# Substitutions in a nanobody modelled against a DUF5615 domain-containing protein

The target is a bacterial DUF5615 domain-containing protein.

Target sequence: MRAKLDENVPVEAAELLRTAGWICDTVHDEGLAGADDPTLGAACQAEARVLFTLDLDFADIRAYPPSEYVGIVVFRPAEPSRRQVLQLVVRVLPVLAAEWAEHQLWIVEPGRVRVRGANEPAV

Starting nanobody, numbered sequentially along the chain: EVQLVESGGGLVQPGRSLTLSCAASGFTVRNYLMGWYRQAPGKQRELVAAIALDVDIYADSVKGRFTISRDNAKNSIYLQMNSLRPEDTALYYCARIPMYTSYGRGVVWGQGTQVTVSS

Computed backbone of the complex, before any changes:
């Protein structure tokens, strides 16, 4: 699976994802540093990549409908530190390995991972 | 061949401590997400603790009582379990937590070591 990491995601997250078999690029590797959210979203769509981000705007299903993306993973740490973000990456990786499905929004918080799909029934 | 061998389980009284060990062969633990899972009878296997790079995480039920650690020289991980409770009774598994898959590679599991906490 292919991932694109937002510029605010620590570089070590790419290292963790690569050891998990992901093909990872950062926005810096592709000249997208500083790109606005619609531009980054369009790049992930065009390249069929899962977006890993700290930007809560990508959790707005009206602006970024999960059905139009391969996947979106939004990290919501209690504090935006390197360590807390990496703890969320460590938490989500086994969940993704076990439960991956396309067209899902994954919201990763301390102590929980939530999934919202475009077509999933409640419960 | 990739193998994980757990040891250190046993029967202990509530409030006591145990240290579980997991020796790995066929790969370098430093390069992987490693973890401890447990499975009580009739329940699903649950993550207890995981470690990668310089980052460790814990299930809420064990936070503050359990500590995962890694010894790269011995190619091993450990689970220090303090203040044990009857609800900690389970079969404990060491795991190399994968990652995705190339054609059916999943979690690498040890055979498990039983921990029983009972009066």
């Amino acid at each position: 699976m292919r991932a694109k990491l937002d510029e605010n995601v620590p570089v070590e997250a790419a290292e963790l994802l690569r050891t998990a078999g992901w093909i990872c690029d950062t926005v810096h590797d592709e000249g997208l540093a500083g790109a606005d959210d619609p531009t980054l979203g369009a790049a992930c769509q065009a390249e069929a990549r899962v977006l890993f981000t700290l930007d809560l705007d990508f959790a707005d299903i009206r602006a970024y409908p999960p059905s139009e993306y391969v996947g979106i993973v939004v990290f919501r740490p209690a504090e935006p530190s390197r360590r807390q973000v990496l703890q969320l990456v460590v938490r989500v990786l086994p969940v993704l390995a076990a439960e991956w499905a396309e067209h899902q929004l994954w919201i990763v918080e301390p102590g929980r991972v939530r999934v919202r799909g475009a077509n999933e029934p409640a419960v | 061949e990739v193998q994980l061998v757990e040891s250190g389980g046993g029967l202990v009284q509530p409030g006591r401590s145990l240290t579980l060990s997991c020796a790995a062969s066929g790969f370098t633990v430093r390069n992987y997400l490693m973890g401890w899972y447990r499975q009580a009878p009739g329940k699903q296997r649950e993550l207890v603790a995981a470690i990668a790079l310089d980052v460790d995480i814990y299930a809420d039920s064990v936070k503050g009582r359990f500590t995962i650690s890694r010894d790269n020289a011995k190619n091993s991980i450990y689970l220090q379990m303090n203040s044990l409770r009857p609800e900690d009774t389970a079969l404990y598994y060491c795991a190399r937590i994968p990652m995705y898959t190339s054609y059916g590679r999943g979690v690498v599991w040890g055979q498990g070591t039983q921990v029983t906490v009972s009066s």

All structures and binding outcomes here are predictions from a computer model of the interface, not measurements.

## CDR2 residues 55 to 57

Trial 1 puts threonine in place of the binder's Asp56, and in this model the substitution appears to leave the binder far worse at binding the target. The comparison is always with the template, the best design so far, which here is the starting nanobody. In the template, Asp56 forms a salt bridge with target Arg83 and a backbone hydrogen bond to target Gln87. The variant cannot be placed reliably on the target, so its contacts are unknown. Threonine is uncharged, however, and loss of the salt bridge is a plausible cause.

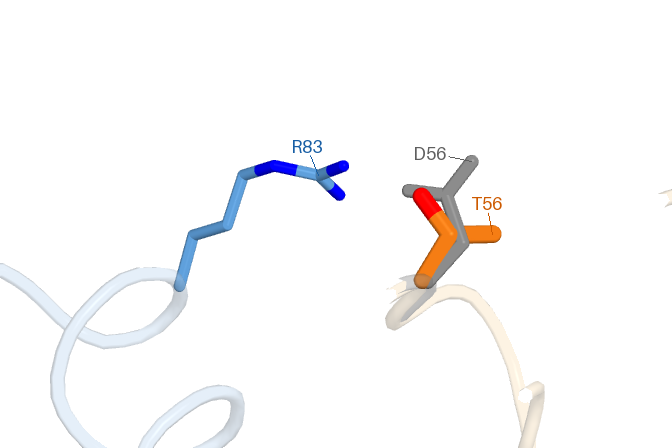
Threonine (orange) in place of binder Asp56 (gray), overlaid on the template's pose, with target Arg83 in blue. Each close-up shows one of several predicted models, with close polar atoms joined by dashes; a bond that most other predictions lack is treated as absent in the text.

In trial 2, with phenylalanine in place of the binder's Ile57, predicted binding deteriorates sharply. Ile57 rests against Gln87, Val90 and Arg91 on one face of a target helix, whereas the model finds no dependable arrangement for the variant. Both side chains are hydrophobic, which suggests that the difficulty lies in the size or rigid shape of the ring.

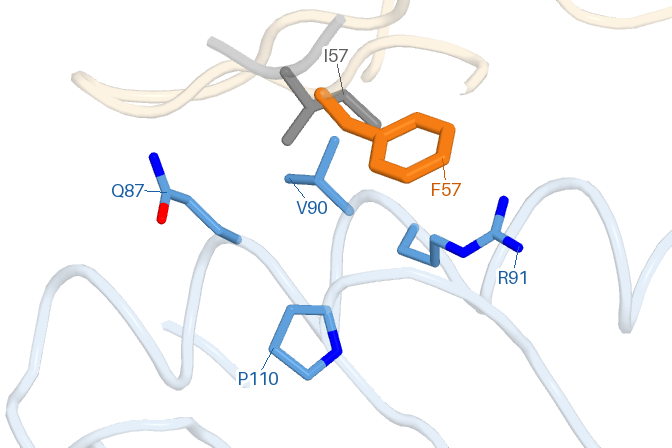
Phenylalanine in place of binder Ile57, with target Gln87, Val90, Arg91 and Pro110.

Trial 3 tests asparagine in place of the binder's Val55, and computed affinity turns out much lower. Valine lies against Leu86 and Gln87 of the same target helix. No trustworthy complex emerges with asparagine. Its amide would probably have to shed water beside the target leucine without finding enough hydrogen bonds in return.

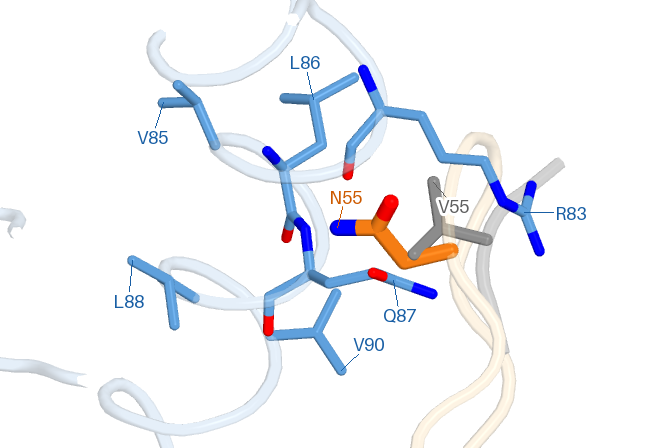
Asparagine in place of binder Val55, overlaid on the template's pose, with target residues including Leu86, Gln87 and Val90.

Trial 4 introduces tyrosine in place of the binder's Asp56, which appears in the model to make the nanobody a much poorer binder. The variant's position on the target is uncertain. Tyrosine can stack against arginine, but it lacks the negative charge that aspartate presents to target Arg83. A small and a large neutral residue fare alike here, pointing to charge as the relevant property.

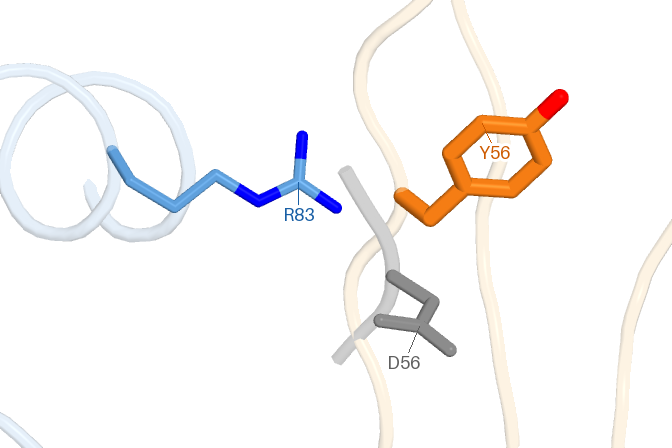
Tyrosine in place of binder Asp56, with target Arg83.

With glutamine in place of the binder's Val55 in trial 5, modelled binding falls steeply. The contacts of valine with target Leu86 and Gln87 give way to a complex too uncertain to interpret. Glutamine reaches farther than asparagine but ends in the same polar group, so the extra length seems not to relieve the mismatch with a partly hydrophobic surface.

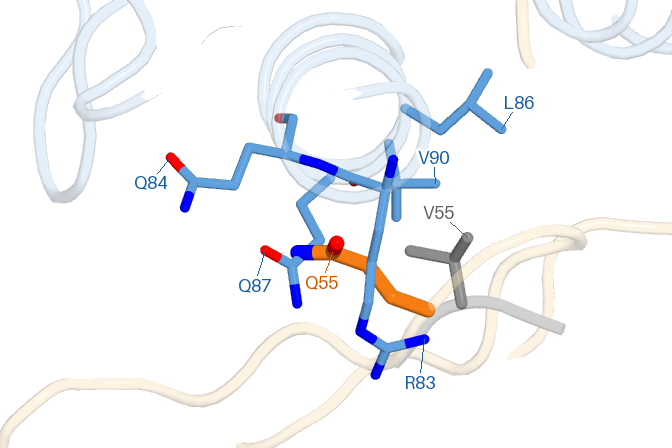
Glutamine in place of binder Val55, overlaid on the template's pose, with target Arg83, Gln84, Leu86, Gln87 and Val90.

Trial 6 puts alanine in place of the binder's Val55, and the expected affinity is far lower. The model does not settle on a bound arrangement. Alanine adds no polar group, so polarity alone cannot account for the results at this position. The two methyl branches of valine probably fill space against target Leu86 and Gln87 that alanine cannot reach.

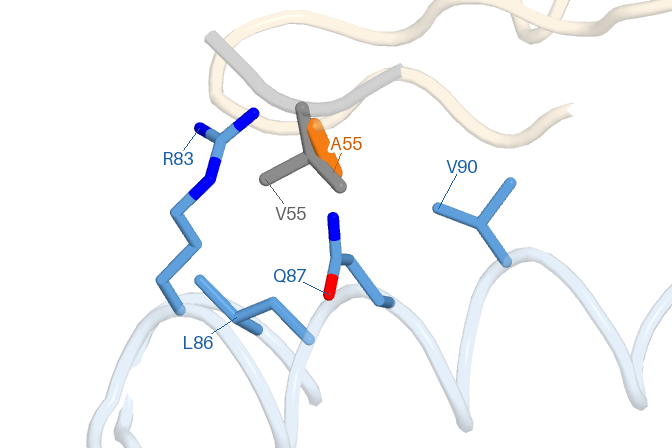
Alanine in place of binder Val55, overlaid on the template's pose, with target Arg83, Leu86, Gln87 and Val90.

In trial 7, glycine in place of the binder's Val55 is predicted to leave the binder much less able to bind. Again there is no reliable placement. Glycine offers no side chain to target Leu86 and Gln87, and it may also loosen the loop. Taken together, the variants suggest that this site needs both the volume and the nonpolar character of valine. The template remains the starting nanobody.

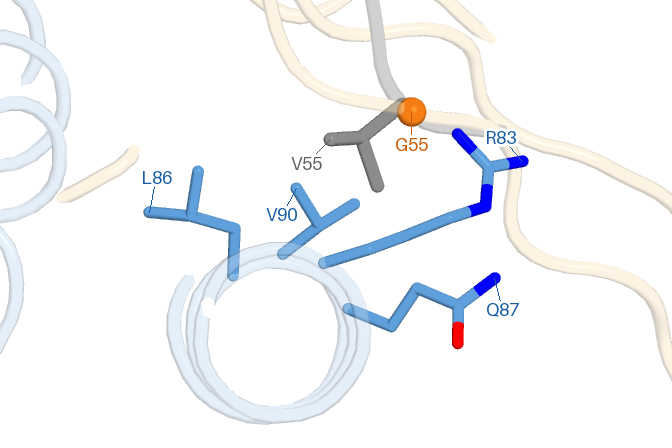
Glycine in place of binder Val55, overlaid on the template's pose, with target Arg83, Leu86, Gln87 and Val90.

## CDR1

Trial 8 puts serine in place of the binder's Asn31, and predicted binding remains comparable. Asparagine only grazes target Thr19, and serine does the same. Elsewhere, binder Val55 gains a contact with target Arg83, without evident benefit. Exchanging one small polar residue for another at the rim probably matters little because both can stay hydrated. The substitution is not carried forward.

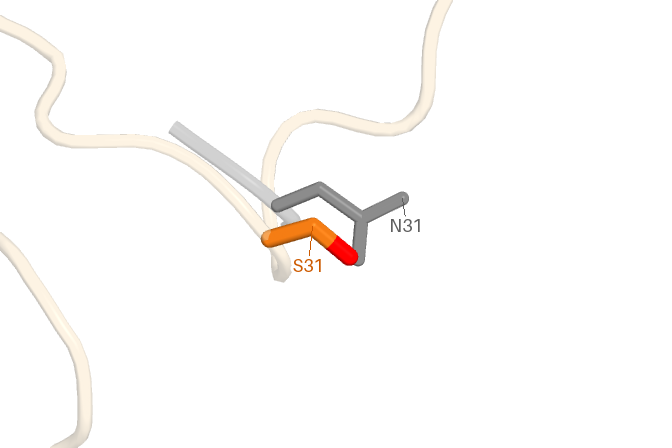
Serine in place of binder Asn31, with no target residue near enough to be drawn.

## The CDR2 and CDR3 surfaces

Trial 9 tests aspartate in place of the binder's Leu53 in CDR2, and modelled affinity turns out far lower. Leucine sits against target Glu12, Glu15 and Leu16, where it can meet both the target leucine and the hydrocarbon stems of the glutamates. The variant yields no credible complex. Aspartate removes nonpolar surface and would bring a negative charge near two others, and either effect could contribute.

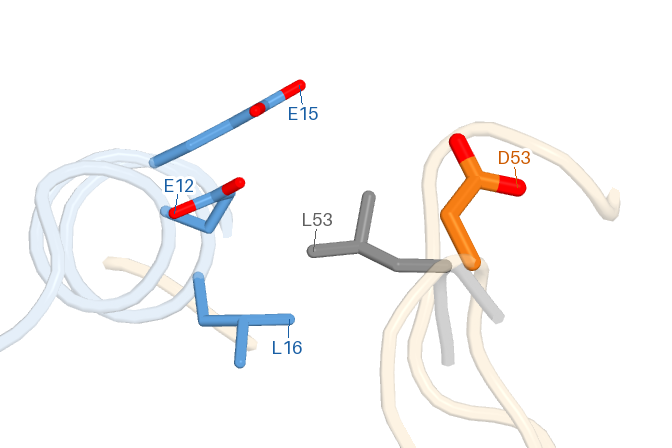
Aspartate in place of binder Leu53, overlaid on the template's pose, with target Glu12, Glu15 and Leu16.

In trial 10, serine in place of the binder's Leu53 appears in this model to weaken binding greatly. How the variant would sit is unresolved. Serine is neutral, so charge repulsion is not required for a loss at this position. More likely, it is too small and polar to reproduce the fit of leucine against target Glu12, Glu15 and Leu16.

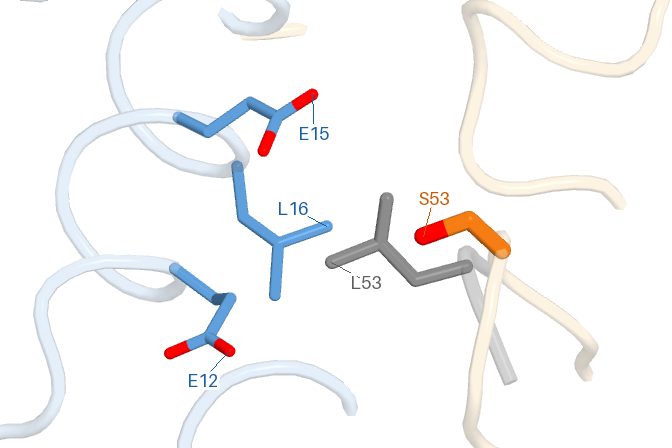
Serine in place of binder Leu53, overlaid on the template's pose, with target Glu12, Glu15 and Leu16.

Trial 11 puts asparagine in place of the binder's Ile97 in CDR3, and computed binding deteriorates severely. Isoleucine leans on target Pro94, while the asparagine variant has no well-defined bound position. A proline ring presents a hydrocarbon surface with no hydrogen-bonding partner for an amide, which may explain the preference for isoleucine.

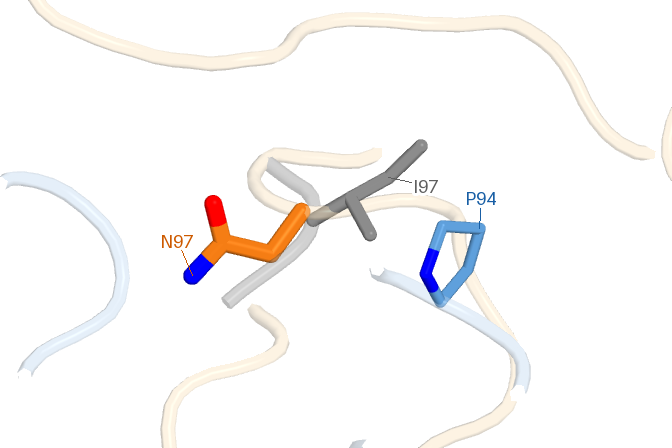
Asparagine in place of binder Ile97, overlaid on the template's pose, with target Pro94.

With tryptophan in place of the binder's Asp54 in CDR2, predicted affinity in trial 12 comes out much lower. Asp54 makes a salt bridge with target Arg82 and a backbone hydrogen bond to target Arg83. The contacts of tryptophan cannot be assigned with any confidence. The substitution both removes a charge and adds a bulky ring, and this trial does not separate the two effects.

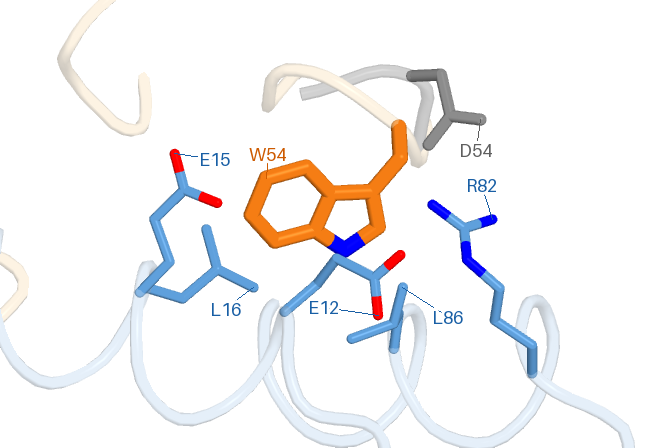
Tryptophan in place of binder Asp54, overlaid on the template's pose, with target Glu12, Glu15, Leu16, Arg82 and Leu86.

Trial 13 introduces phenylalanine in place of the binder's Tyr58 in CDR2, which in the model leaves the binder about as good at binding as before. Both residues make a backbone hydrogen bond to target Arg91, so the tyrosine hydroxyl seems dispensable. The backbone hydrogen bond between binder Asp54 and target Arg83 disappears at no apparent cost. The template is still the starting nanobody.

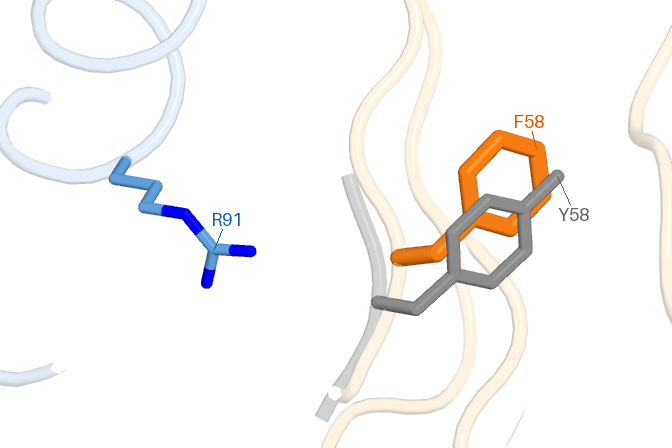
Phenylalanine in place of binder Tyr58, with target Arg91.

In trial 14, with threonine in place of the binder's Leu53, expected binding declines sharply. The model cannot say how this variant meets the target. Threonine has one more methyl group than serine, but it is still polar and shorter than leucine. It probably covers too little of the patch formed by target Glu12, Glu15 and Leu16.

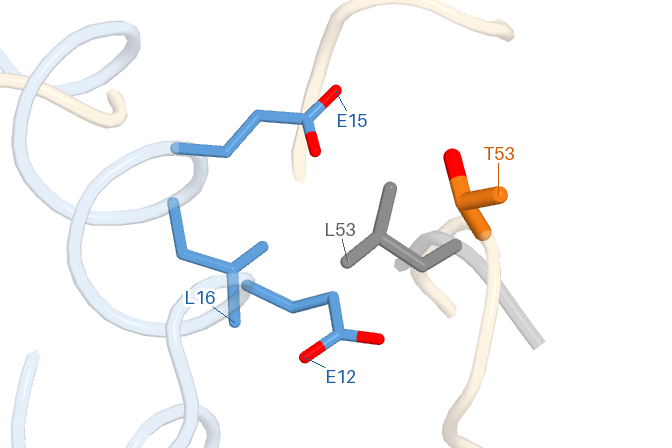
Threonine in place of binder Leu53, overlaid on the template's pose, with target Glu12, Glu15 and Leu16.

Trial 15 puts aspartate in place of the binder's Ile57, and computed affinity turns out higher. Isoleucine touches target Gln87, Val90 and Arg91, whereas aspartate lies against Arg91 and forms a salt bridge with it. Elsewhere, binder framework residue Leu47 gains contact with target Pro94, and binder Met99 loses contact with target Leu93.

The charge pair plausibly outweighs the hydrophobic contact given up. Set beside the phenylalanine result, this suggests that a compact partner for the arginine suits the site better than added bulk does. The Asp57 variant becomes the template.

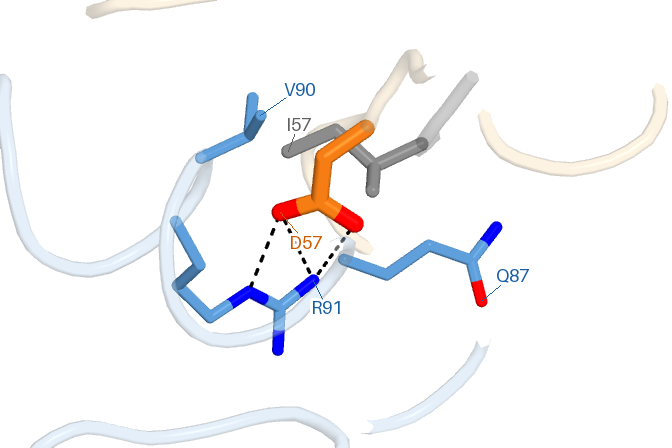
Aspartate in place of binder Ile57, with target Gln87, Val90 and Arg91.

Trial 16 tests phenylalanine in place of the binder's Tyr100 in CDR3, and in this model the binder appears far better at binding the target. Either ring rests against target Met1, so the local contact does not explain the difference. Farther away, binder Leu33 and Ala52 gain contact with target Thr19, and binder Val55 reaches target Leu16. Binder Asp54 loses its salt bridge with target Arg82, and binder Met99 no longer nestles against target Ala20.

One possibility is that removing the hydroxyl makes the ring easier to bury and lets the nanobody settle closer to the target helix bearing Leu16 and Thr19. The template now carries both Asp57 and Phe100.

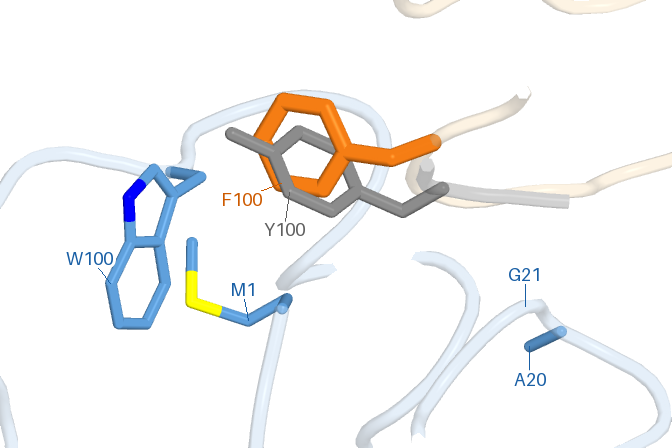
Phenylalanine in place of binder Tyr100, with target Met1, Ala20, Gly21 and Trp100.

Trial 17 puts serine in place of the binder's Leu53 on this template, and predicted binding deteriorates greatly. Leucine here lies against target Glu15, Leu16 and Thr19, while serine only brushes target Glu12 and Arg82, and the nanobody shifts on the target. In CDR1, binder Leu33 loses its main-chain hydrogen bond with target Thr19 and its close fit against Thr19 and Ala20, meeting target Val90 instead.

Binder Asn31 gains a backbone hydrogen bond to target Thr19, and binder Tyr32 comes against the same residue, but these contacts evidently do not compensate. Leu53 may therefore help to hold the neighbouring loop in register on the target, and the template keeps it.

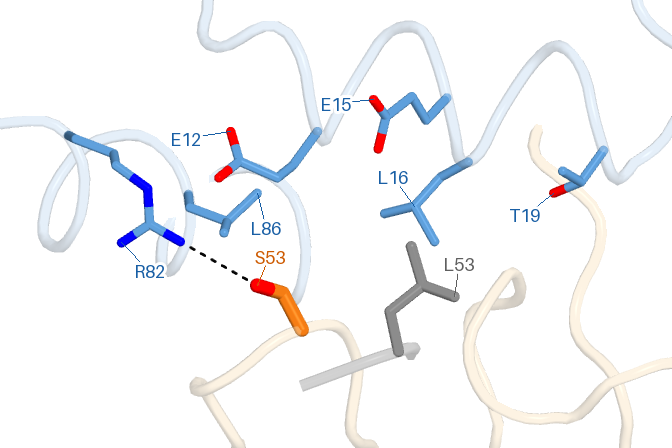
Serine in place of binder Leu53, with target Glu12, Glu15, Leu16, Thr19, Arg82 and Leu86.

In trial 18, with alanine in place of the binder's Pro98 in CDR3, modelled affinity comes out higher. Proline makes only glancing contact with target Ala20 and Ala97, whereas alanine sits against Ala20. The proline ring restricts the backbone, so its removal may let the loop approach more closely. Binder framework residue Lys63 also comes near target Arg91, a potentially repulsive pairing of positive charges that does not cancel the gain. Ala98 is carried forward.

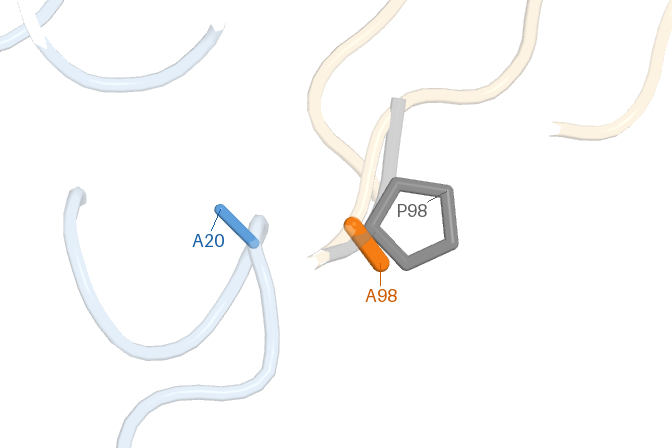
Alanine in place of binder Pro98, with target Ala20.

## The whole interface

The best design overall is that of trial 18, with aspartate in place of Ile57, alanine in place of Pro98 and phenylalanine in place of Tyr100. It is predicted to bind far better than the starting nanobody, and its interface is modelled with confidence.

Final sequence: EVQLVESGGGLVQPGRSLTLSCAASGFTVRNYLMGWYRQAPGKQRELVAAIALDVDDYADSVKGRFTISRDNAKNSIYLQMNSLRPEDTALYYCARIAMFTSYGRGVVWGQGTQVTVSS

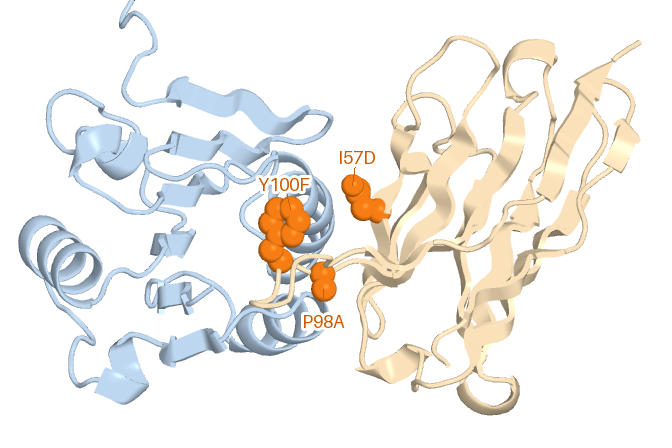
The final complex, with the target in pale blue, the binder in pale orange and the side chains that differ from the start as orange spheres.

The predictions favor a binder that lays nonpolar side chains across two helical stretches of the target, Glu15 to Ala20 and Leu86 to Ala97. In the final complex, binder Leu53 covers target Glu15, Leu16 and Thr19, and binder Val55 spans both stretches by touching Leu16, Leu86, Gln87 and Val90. Binder Ile97 meets target Pro94. These three positions appear to need aliphatic side chains of about their present size, although larger hydrophobic residues are untested.

Binder Leu33 and Met99 form main-chain hydrogen bonds with target Thr19 and Ala20, respectively. Leu33 also lies against target Thr19, Ala20, Leu93 and Pro94, and Met99 against target Met1, Trp22, Leu96, Ala97 and Trp100. Neither is varied, so their importance is inferred from structure alone. On either side of Met99, the model prefers alanine to proline at position 98 and phenylalanine to tyrosine at position 100.

Negative charge is favored at binder position 57, opposite target Arg91. Aspartate is also preferred over the replacements tried at binder positions 54 and 56, although their initial salt bridges are not among the final contacts, so charge may not be the whole explanation. Binder positions 31 and 58 tolerate the conservative substitutions tested. The predictions argue against small or polar residues at 53 and 55, asparagine at 97, threonine or tyrosine at 56, and bulky aromatic rings at 54 and 57.